The target is a Fic family protein from Pseudomonadota.

Target sequence: MEWGHFRGEGEETSYTPDVSLGEHGRYTPLATVAGAPELNRVFARGLQALQNEVQQPFEKAAAFFLFGALQQFFFDGNKRTSRFMMNGFLMSAGIDAISVPAAKAHEFNDNMIRFYLDKDATEMMALLINCHPDAEKIQKATPRE

Starting minibinder sequence: MSLREEYESLSPSERRNVRRFFRFMLQALKARHGEDSPEVRRFLALKRFMVEQEGLSLEEWERLEAEDEAEERQ

Predicted starting complex, target first:
């Protein structure tokens, strides 16, 4: 039977949501295809990679957020859904939720554009760490290579 | 903001997306590691924690998941 509703697993099988990068163009994720075979494979592989290669809880949760935003598993709400999951993972590990204040919204957007264009999460990770109410504790717990 | 408040701010569609992530994660972990694996048990503990932080019981959550699945079969 059908699994959940990754784009392509329901009635709409041809619309691919893309992300505006403003003056930098657009980011286009994997094409929507009936049955979502590649999205399901990518999800399973991504989850395995996070389990095996990312050990610090903060980094793992933030990487899941970026993974969800990059892959666009759903037709809509991908960033809010992925952010919610990130915060749940943080809290389950005893780490308070992250809130990005309105004053940093432009920086957040710029760092997301950098990530979409260059696949470089360095600045986004730093921003998420600095937005956390216990930033000093998290920096000690994050095992930067 | 609490996880309950964040969950309450999501639209019904976004809440369905969250439920789909839980369903996909559980299925992927079962397929990879086996149903009785430590990985699956840890995920189920995480799921219970998050659901309760959202203000729901696990029973209510799983009822909603079952409703989602039934609608998918139509």
């Amino acid at each position: 039977m059908e699994w959940g509703h990754f784009r392509g697993e329901g009635e709409e099988t041809s619309y691919t949501p893309d992300v505006s990068l403003g003056e930098h163009g657009r980011y286009t994720p994997l094409a929507t295809v009936a049955g979502a075979p590649e999205l399901n494979r990518v999800f399973a592989r991504g989850l395995q990679a996070l389990q095996n290669e990312v050990q610090q809880p903060f980094e793992k949760a933030a990487a899941f957020f970026l993974f969800g935003a990059l892959q666009q598993f759903f037709f809509d709400g991908n960033k809010r859904t992925s952010r919610f999951m990130m915060n749940g993972f943080l809290m389950s590990a005893g780490i308070d939720a992250i809130s990005v204040p309105a004053a940093k919204a432009h920086e957040f957007n710029d760092n997301m554009i950098r990530f979409y264009l260059d696949k470089d999460a360095t600045e986004m990770m730093a921003l998420l760490i600095n937005c956390h109410p216990d930033a000093e504790k998290i920096q000690k717990a994050t095992p930067r290579e | 903001m609490s996880l309950r408040e964040e969950y309450e701010s999501l639209s019904p569609s976004e809440r369905r997306n969250v439920r789909r992530f839980f369903r996909f994660m559980l299925q992927a972990l079962k397929a990879r590691h086996g149903e009785d694996s430590p990985e699956v048990r840890r995920f189920l503990a995480l799921k219970r924690f998050m659901v309760e932080q959202e203000g729901l019981s696990l029973e209510e959550w799983e009822r909603l998941e079952a409703e989602d699945e039934a609608e998918e079969r139509q």

All structures and binding effects described here are computed, and none was measured in an experiment.

What does Asn17Gln do in the binder's second helix? Asn17 rests against the target's Phe74 and Thr81 and hydrogen-bonds to the backbone of its Asp76. The mutation is predicted to be neutral, so the starting design remains the running best. Glutamine keeps these contacts and adds a hydrogen bond to Thr81. The site seems to accept either length of amide, and the extra bond brings no evident gain.

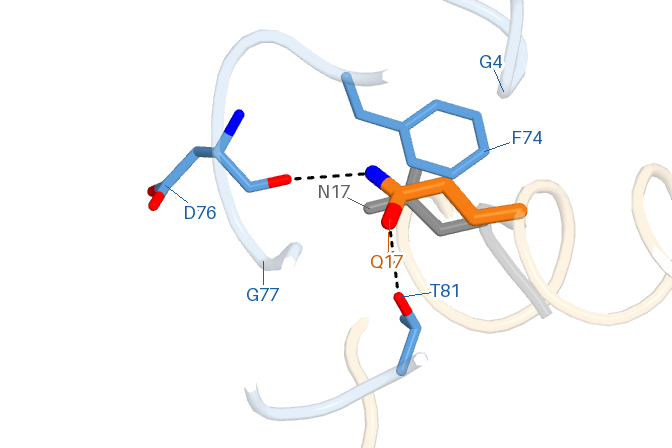
Asn17Gln near Phe74, Asp76 and Thr81, with the old side chain in gray, the new one in orange and target residues in blue. Each close-up shows one of several predicted models, with close polar atoms joined by dashes; the description keeps to bonds found in a majority of the models.

How does Ala28Lys fare, further along the same helix? Ala28 only grazes the target's Leu47. The modelled interaction gets weaker. Lysine hydrogen-bonds to the target's Asn40 and lies against Phe43, while the binder's Arg32 loses target Gln48. Fitting a long, charged side chain beside hydrophobic residues may cost more than the new bond returns.

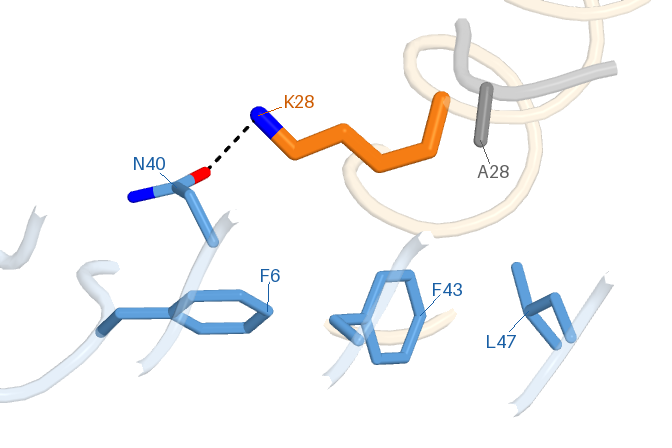
Ala28Lys with target residues Asn40, Phe43 and Leu47.

What follows from Arg73Val in the binder's fourth helix? Arg73 makes only faint contact with the target's Met1. The score is essentially unchanged. Valine has no lasting contact with the target, which suggests that the arginine contributes little there.

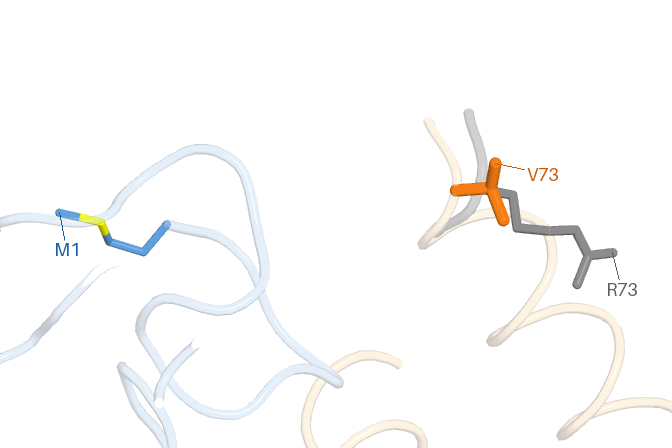
Arg73Val beside the target's Met1.

And what about Arg73Phe? This design puts an aromatic ring in place of the same arginine at the edge of target Met1. It is predicted to be tolerated, without a gain, and Arg73 stays. Like valine, phenylalanine finds no steady partner, so the position probably lies outside the working interface.

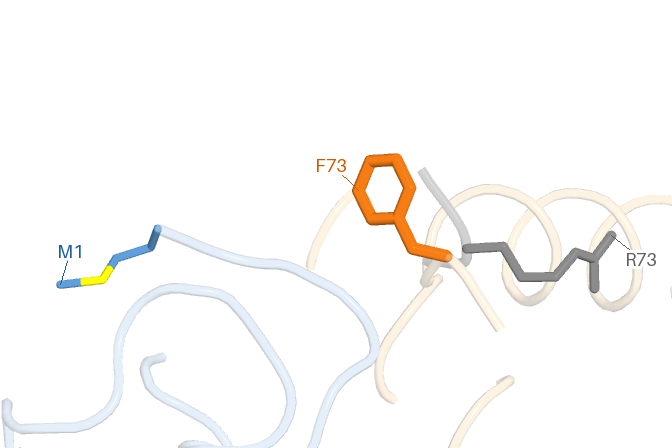
Arg73Phe beside the target's Met1.

What happens with Leu46Ile in the binder's third helix? Leu46 sits against the target's Phe89 and Ser92. This design is superior by the score and becomes the running best. Isoleucine touches the same residues, so the contacts alone do not explain the gain. Its branch, closer to the backbone, may fit this surface better while keeping it covered by a nonpolar group.

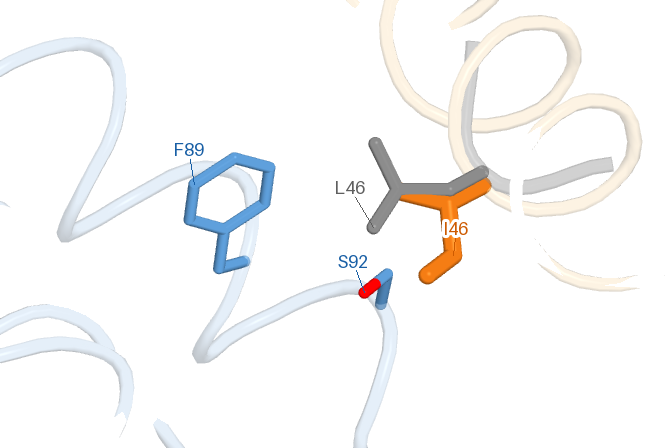
Leu46Ile with target residues Phe89 and Ser92.

What is the effect of Leu29Gln? Leu29, in the binder's second helix, leans on the target's Leu47. The mutation is predicted to be deleterious. Glutamine leaves Leu47 and merely brushes target Gln51. The likely cost is the loss of a hydrophobic contact between leucines, with no firm polar contact to replace it.

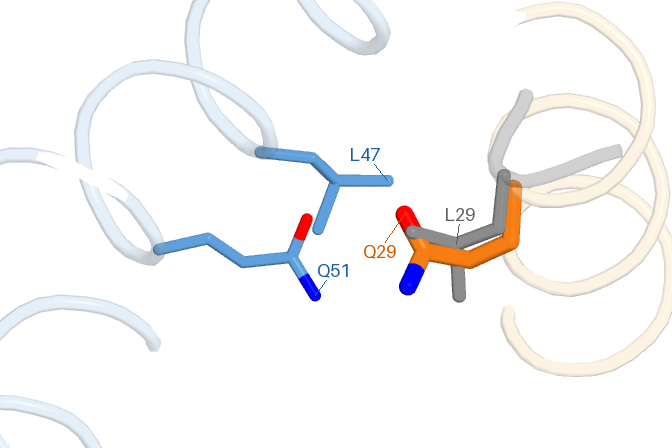
Leu29Gln with target residues Leu47 and Gln51.

How does Ile46His compare with the running best? The binder's newly adopted isoleucine covers target Phe89 and Ser92. The histidine design is inferior by the score, and Ile46 stays. Histidine touches Ser92 and hydrogen-bonds to it but gives up Phe89, and the binder's Phe24 loses contact with target Asn40. Since both leucine and isoleucine reach Phe89, nonpolar contact with that ring appears to be worth more than a bond to the serine.

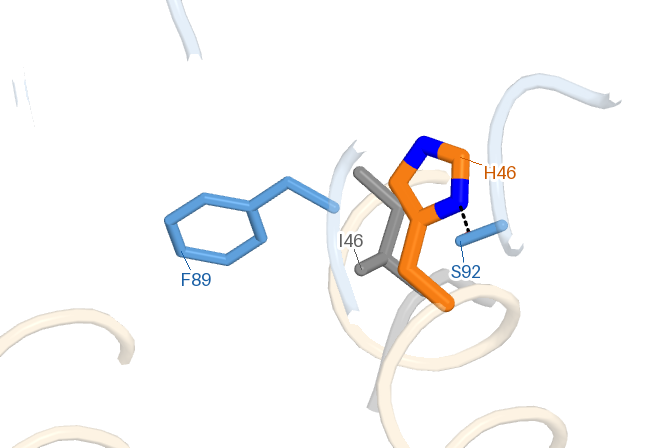
Ile46His with target residues Phe89 and Ser92.

What comes of Val18Ala? Val18, in the binder's second helix, lies against the target's Phe84. The modelled interaction is about as strong as before, and the running best stands. Alanine still reaches Phe84, but the binder shifts: its Arg16 and Arg19 pick up contacts at the target's N-terminus, while others lapse, including that of its Leu3 with target Gly88. A smaller nonpolar residue seems acceptable, perhaps because these gains and losses balance.

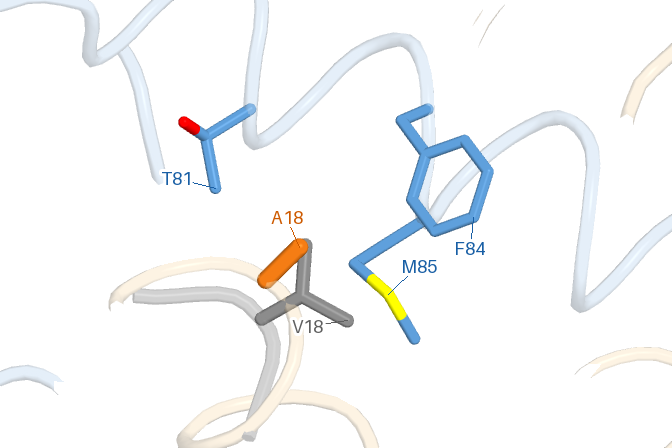
Val18Ala with target residues Thr81, Phe84 and Met85.

What does Arg20Gln change? In the running best, the binder's Arg20 lies along target Gly4, Phe6 and Phe74, forms a salt bridge with Glu9 and hydrogen-bonds to Asn40. The mutation is predicted to be damaging. Glutamine touches only His5 and Phe74, and the binder's neighbouring Phe21 also loses target Phe6. A shorter, uncharged side chain cannot keep the salt bridge and covers less of the aromatic surface, which probably accounts for the decline.

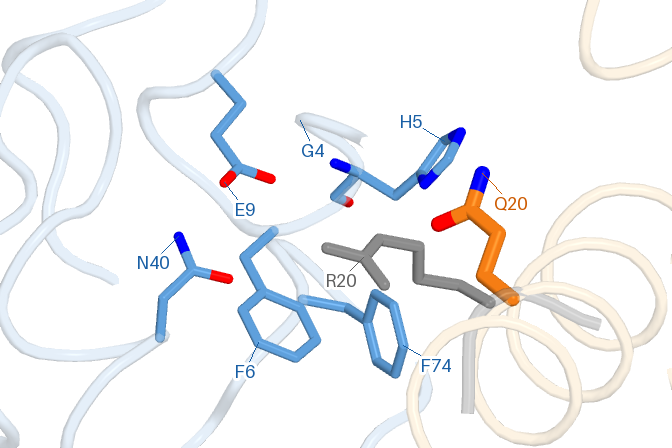
Arg20Gln with target residues including Phe6, Glu9, Asn40 and Phe74.

How do Glu14Thr and Arg20Asn work together? Both lie in the binder's second helix, where Glu14 forms a salt bridge with target Arg80, and Arg20 pairs with target Glu9 beside Phe6 and Phe74. The modelled interaction gets much weaker. Threonine touches Arg80 and Thr81 without a charge pair, and asparagine contacts only His5, to which it hydrogen-bonds. The salt bridge from binder Glu6 to target Arg83 also disappears. Lost charge pairing is a plausible cause, though the cost cannot be divided between the mutations.

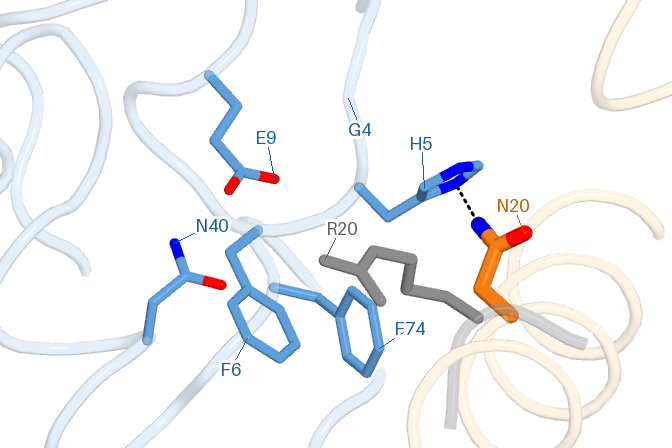
Arg20Asn with target residues including His5, Phe6, Glu9 and Phe74.

What happens when His33Asp is introduced? His33, at the end of the binder's second helix, just skims the target's Gln51. The predicted effect is neutral, and the mutation is not kept. Aspartate has no steady target contact, while the adjacent Arg32 gains a hydrogen bond to Gln51. The histidine's light touch appears dispensable.

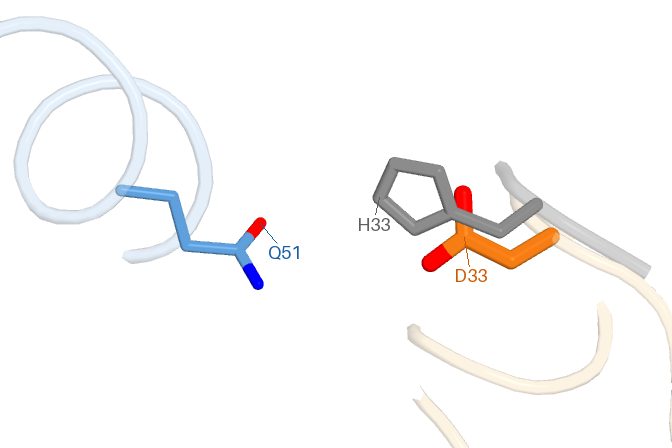
His33Asp beside the target's Gln51.

How does the binder respond to Val18Gln? Here an amide replaces the valine that rests on target Phe84. The design is far inferior by the score. Glutamine touches target Thr81, Phe84 and Met85 and hydrogen-bonds to the Thr81 backbone, but the binder's first helix loses contacts: Leu3 with Gly88, and Glu6 with Phe84 and Asn87. Given that alanine is tolerated, the likely problem is a larger, polar group crowding a snug hydrophobic site.

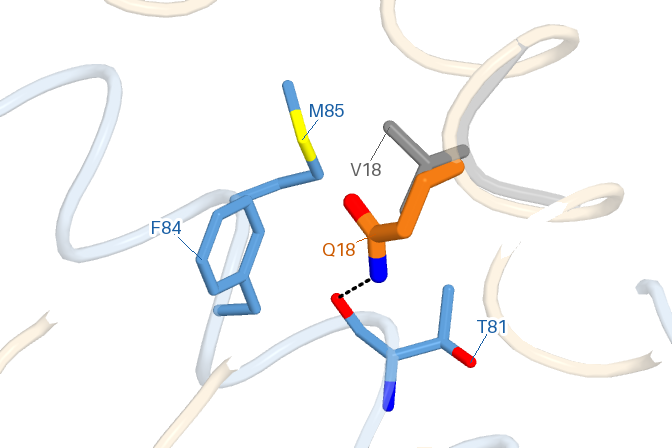
Val18Gln with target residues Thr81, Phe84 and Met85.

What results from combining Tyr7Asp with Met50Tyr? Tyr7, in the binder's first helix, meets target Phe84, and Met50, in the third, lies over target Met85, Gly88 and Phe89. The pair is predicted to be severely damaging. The model cannot place this binder reliably, so no new contacts can be described. Aspartate puts a charge where a ring met Phe84, and tyrosine may be too bulky for the space methionine filled, but either or both could be responsible.

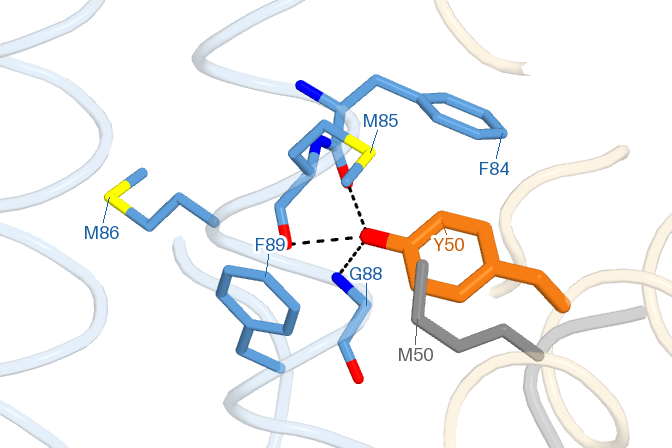
Met50Tyr with target residues including Met85, Gly88 and Phe89.

What does Phe49Leu do? Phe49, in the binder's third helix, covers the target's Met91 and Ser92. The mutation is predicted to be strongly deleterious. Leucine keeps Ser92 but no longer reaches Met91, which the binder's Gln53 touches instead. Hydrophobic character alone seems insufficient here, and the broad ring, a good partner for methionine, is probably what matters.

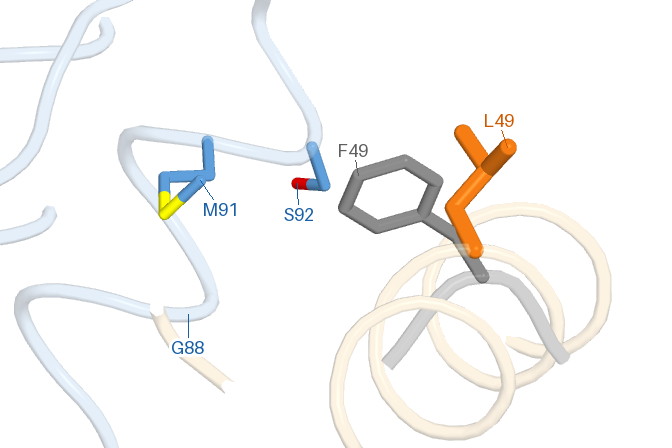
Phe49Leu with target residues Gly88, Met91 and Ser92.

How does Asn17Gln fare alongside Arg20Lys? In the running best, binder Asn17 hydrogen-bonds to the backbones of target Gly4 and Asp76 and touches Phe74 and Thr81. Binder Arg20 contacts target Gly4, Phe6, Phe74 and Asn40 and pairs with Glu9. The modelled interaction gets stronger, and both mutations enter the running best.

Glutamine trades the bond to Gly4 for one to Thr81, which the binder's Glu14 and Val18 now touch as well. Lysine gives up Gly4 and Asn40 but retains Phe6, Phe74 and the salt bridge that glutamine and asparagine lose at this position. A long, positive side chain therefore seems to suit it. Asn17Gln alone was neutral in the starting design, but Arg20Lys is never tried alone, so the credit belongs to the pair.

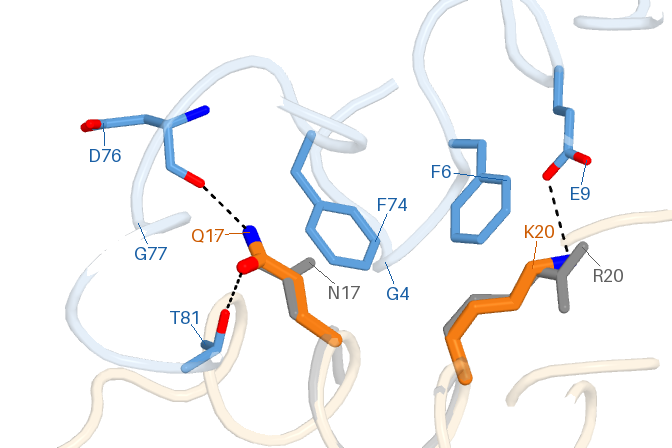
Asn17Gln and Arg20Lys with target residues including Phe6, Glu9, Phe74, Asp76 and Thr81.

What is the result of Pro12Glu? Pro12, at the start of the binder's second helix, has no regular contact with the target. The design scores about the same, and proline stays. Glutamate makes no steady contact either, so the target probably senses little of the change.

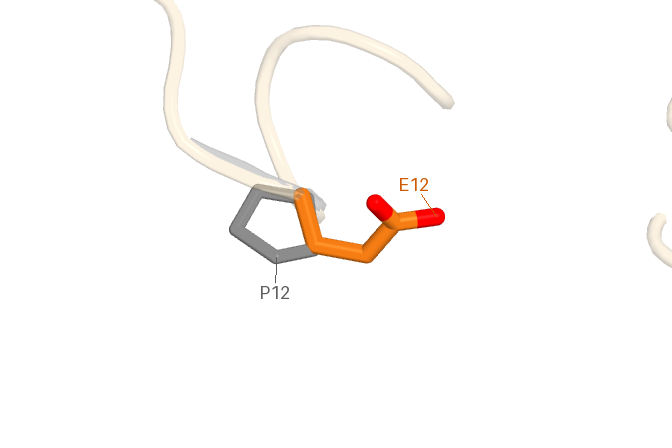
Pro12Glu, with no target residue near enough to be drawn.

What do Arg32Ser and Phe49Arg do as a pair? The binder's Arg32 rests on target Gln48, and its Phe49 on target Met91 and Ser92. The design is inferior by the score. Serine has no steady contact, and the new arginine hydrogen-bonds to the Ser92 backbone without covering Met91. Binder Ile46 also loses Ser92. The result agrees with a preference for a ring at position 49, although Arg32Ser may share the cost.

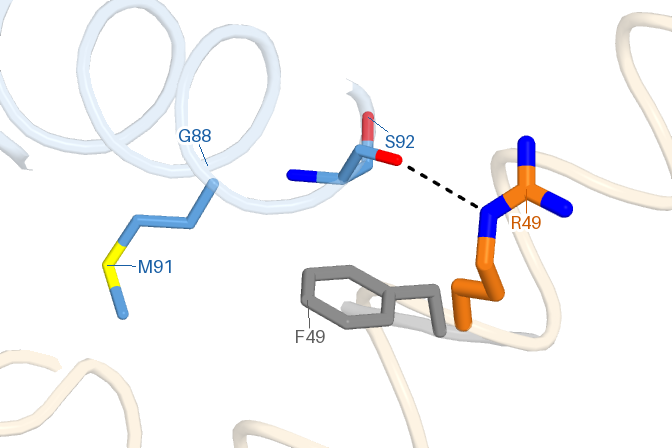
Phe49Arg with target residues Gly88, Met91 and Ser92.

What about Leu3Ser together with Ser13Glu? Leu3, in the binder's first helix, nestles among target Phe84, Asn87, Gly88 and Met91, while Ser13, in the second, barely reaches target Glu2. The modelled interaction weakens. Serine at position 3 retains only Met91, and the glutamate lies against target Trp3. Removing the leucine's hydrophobic bulk is a likely reason, but neither mutation is tested separately.

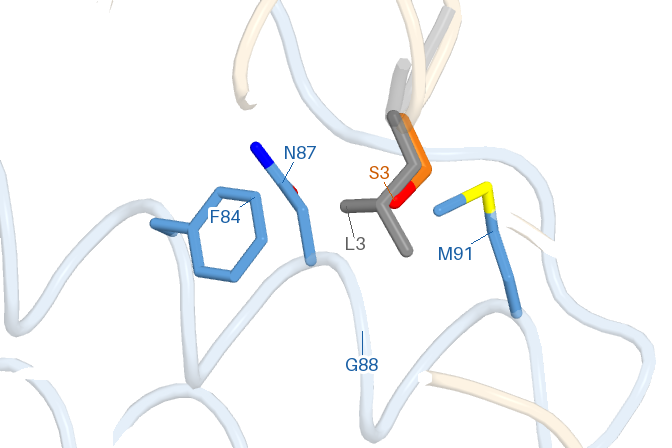
Leu3Ser with target residues Phe84, Asn87, Gly88 and Met91.

What does His33Tyr bring? It replaces the binder histidine that lightly touches target Gln51. The mutation is predicted to be advantageous and joins the running best. Tyrosine also only grazes Gln51, so its own contacts do not explain the gain. Elsewhere, binder Glu6, Ser9 and Arg32 gain contacts with target Arg83, Arg80 and Gln51 respectively, while others fade, including the bond from binder Gln17 to target Thr81. With aspartate neutral here, the ring may act indirectly, by adjusting how the helix sits.

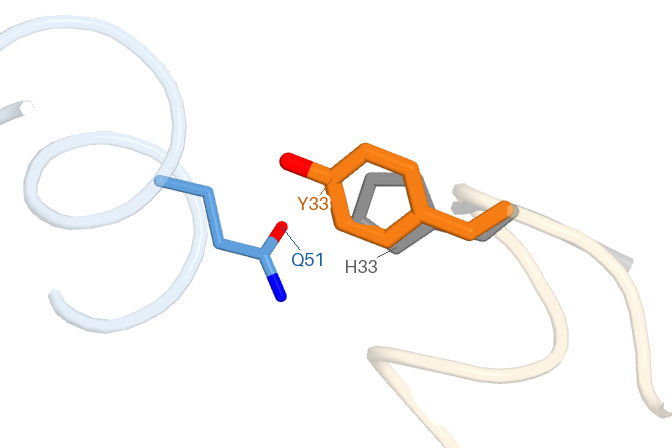
His33Tyr beside the target's Gln51, with the old binder overlaid on the new pose.

Which design is best overall? It carries Asn17Gln, Arg20Lys, His33Tyr and Leu46Ile. It is far superior to the start by the score, and its interface is modelled with confidence.

Final sequence: MSLREEYESLSPSERRQVRKFFRFMLQALKARYGEDSPEVRRFLAIKRFMVEQEGLSLEEWERLEAEDEAEERQ

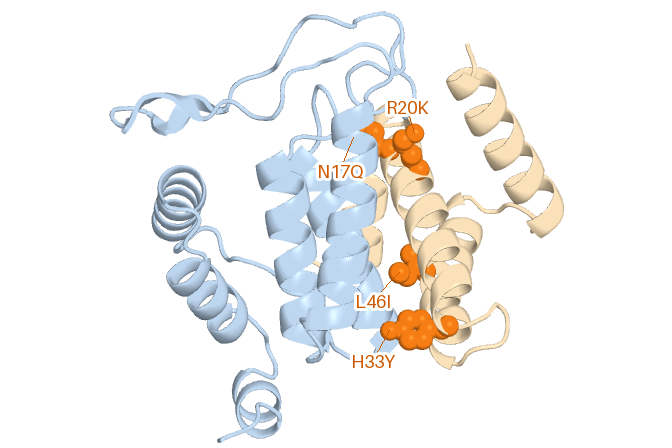
The final complex, with the target in pale blue, the binder in pale orange and the side chains that differ from the start as orange spheres.

What, then, does this target want from a binder? The predictions favor nonpolar coverage of the target helix bearing Phe84, Met85, Gly88, Phe89 and Met91. On the binder, that means a small nonpolar residue at 18, isoleucine at 46 and phenylalanine at 49. Leu3, Tyr7 and Met50 also look worth keeping, though they were changed only in paired mutations. Binder Phe21, Phe24 and Met25, never varied, cover the adjoining surface around target Phe6, Phe43, Leu47, Phe64 and Phe74.

Around this core, the predictions favor a long, positive side chain at binder position 20 facing target Glu9, with lysine there and glutamine at 17 as the best combination tried. Binder Glu6 and Glu14 match the charges of target Arg83 and Arg80. Tyrosine is preferred at binder position 33 for unclear reasons, while 12 and 73 are indifferent to the changes tried.

The predictions argue against shrinking the ring at binder position 49, placing short neutral residues at 20, or putting the polar side chains tried at 18, 28, 29 and 46. Several of those designs gain a hydrogen bond and still score lower, so a new bond appears to be a poor trade for a good hydrophobic fit.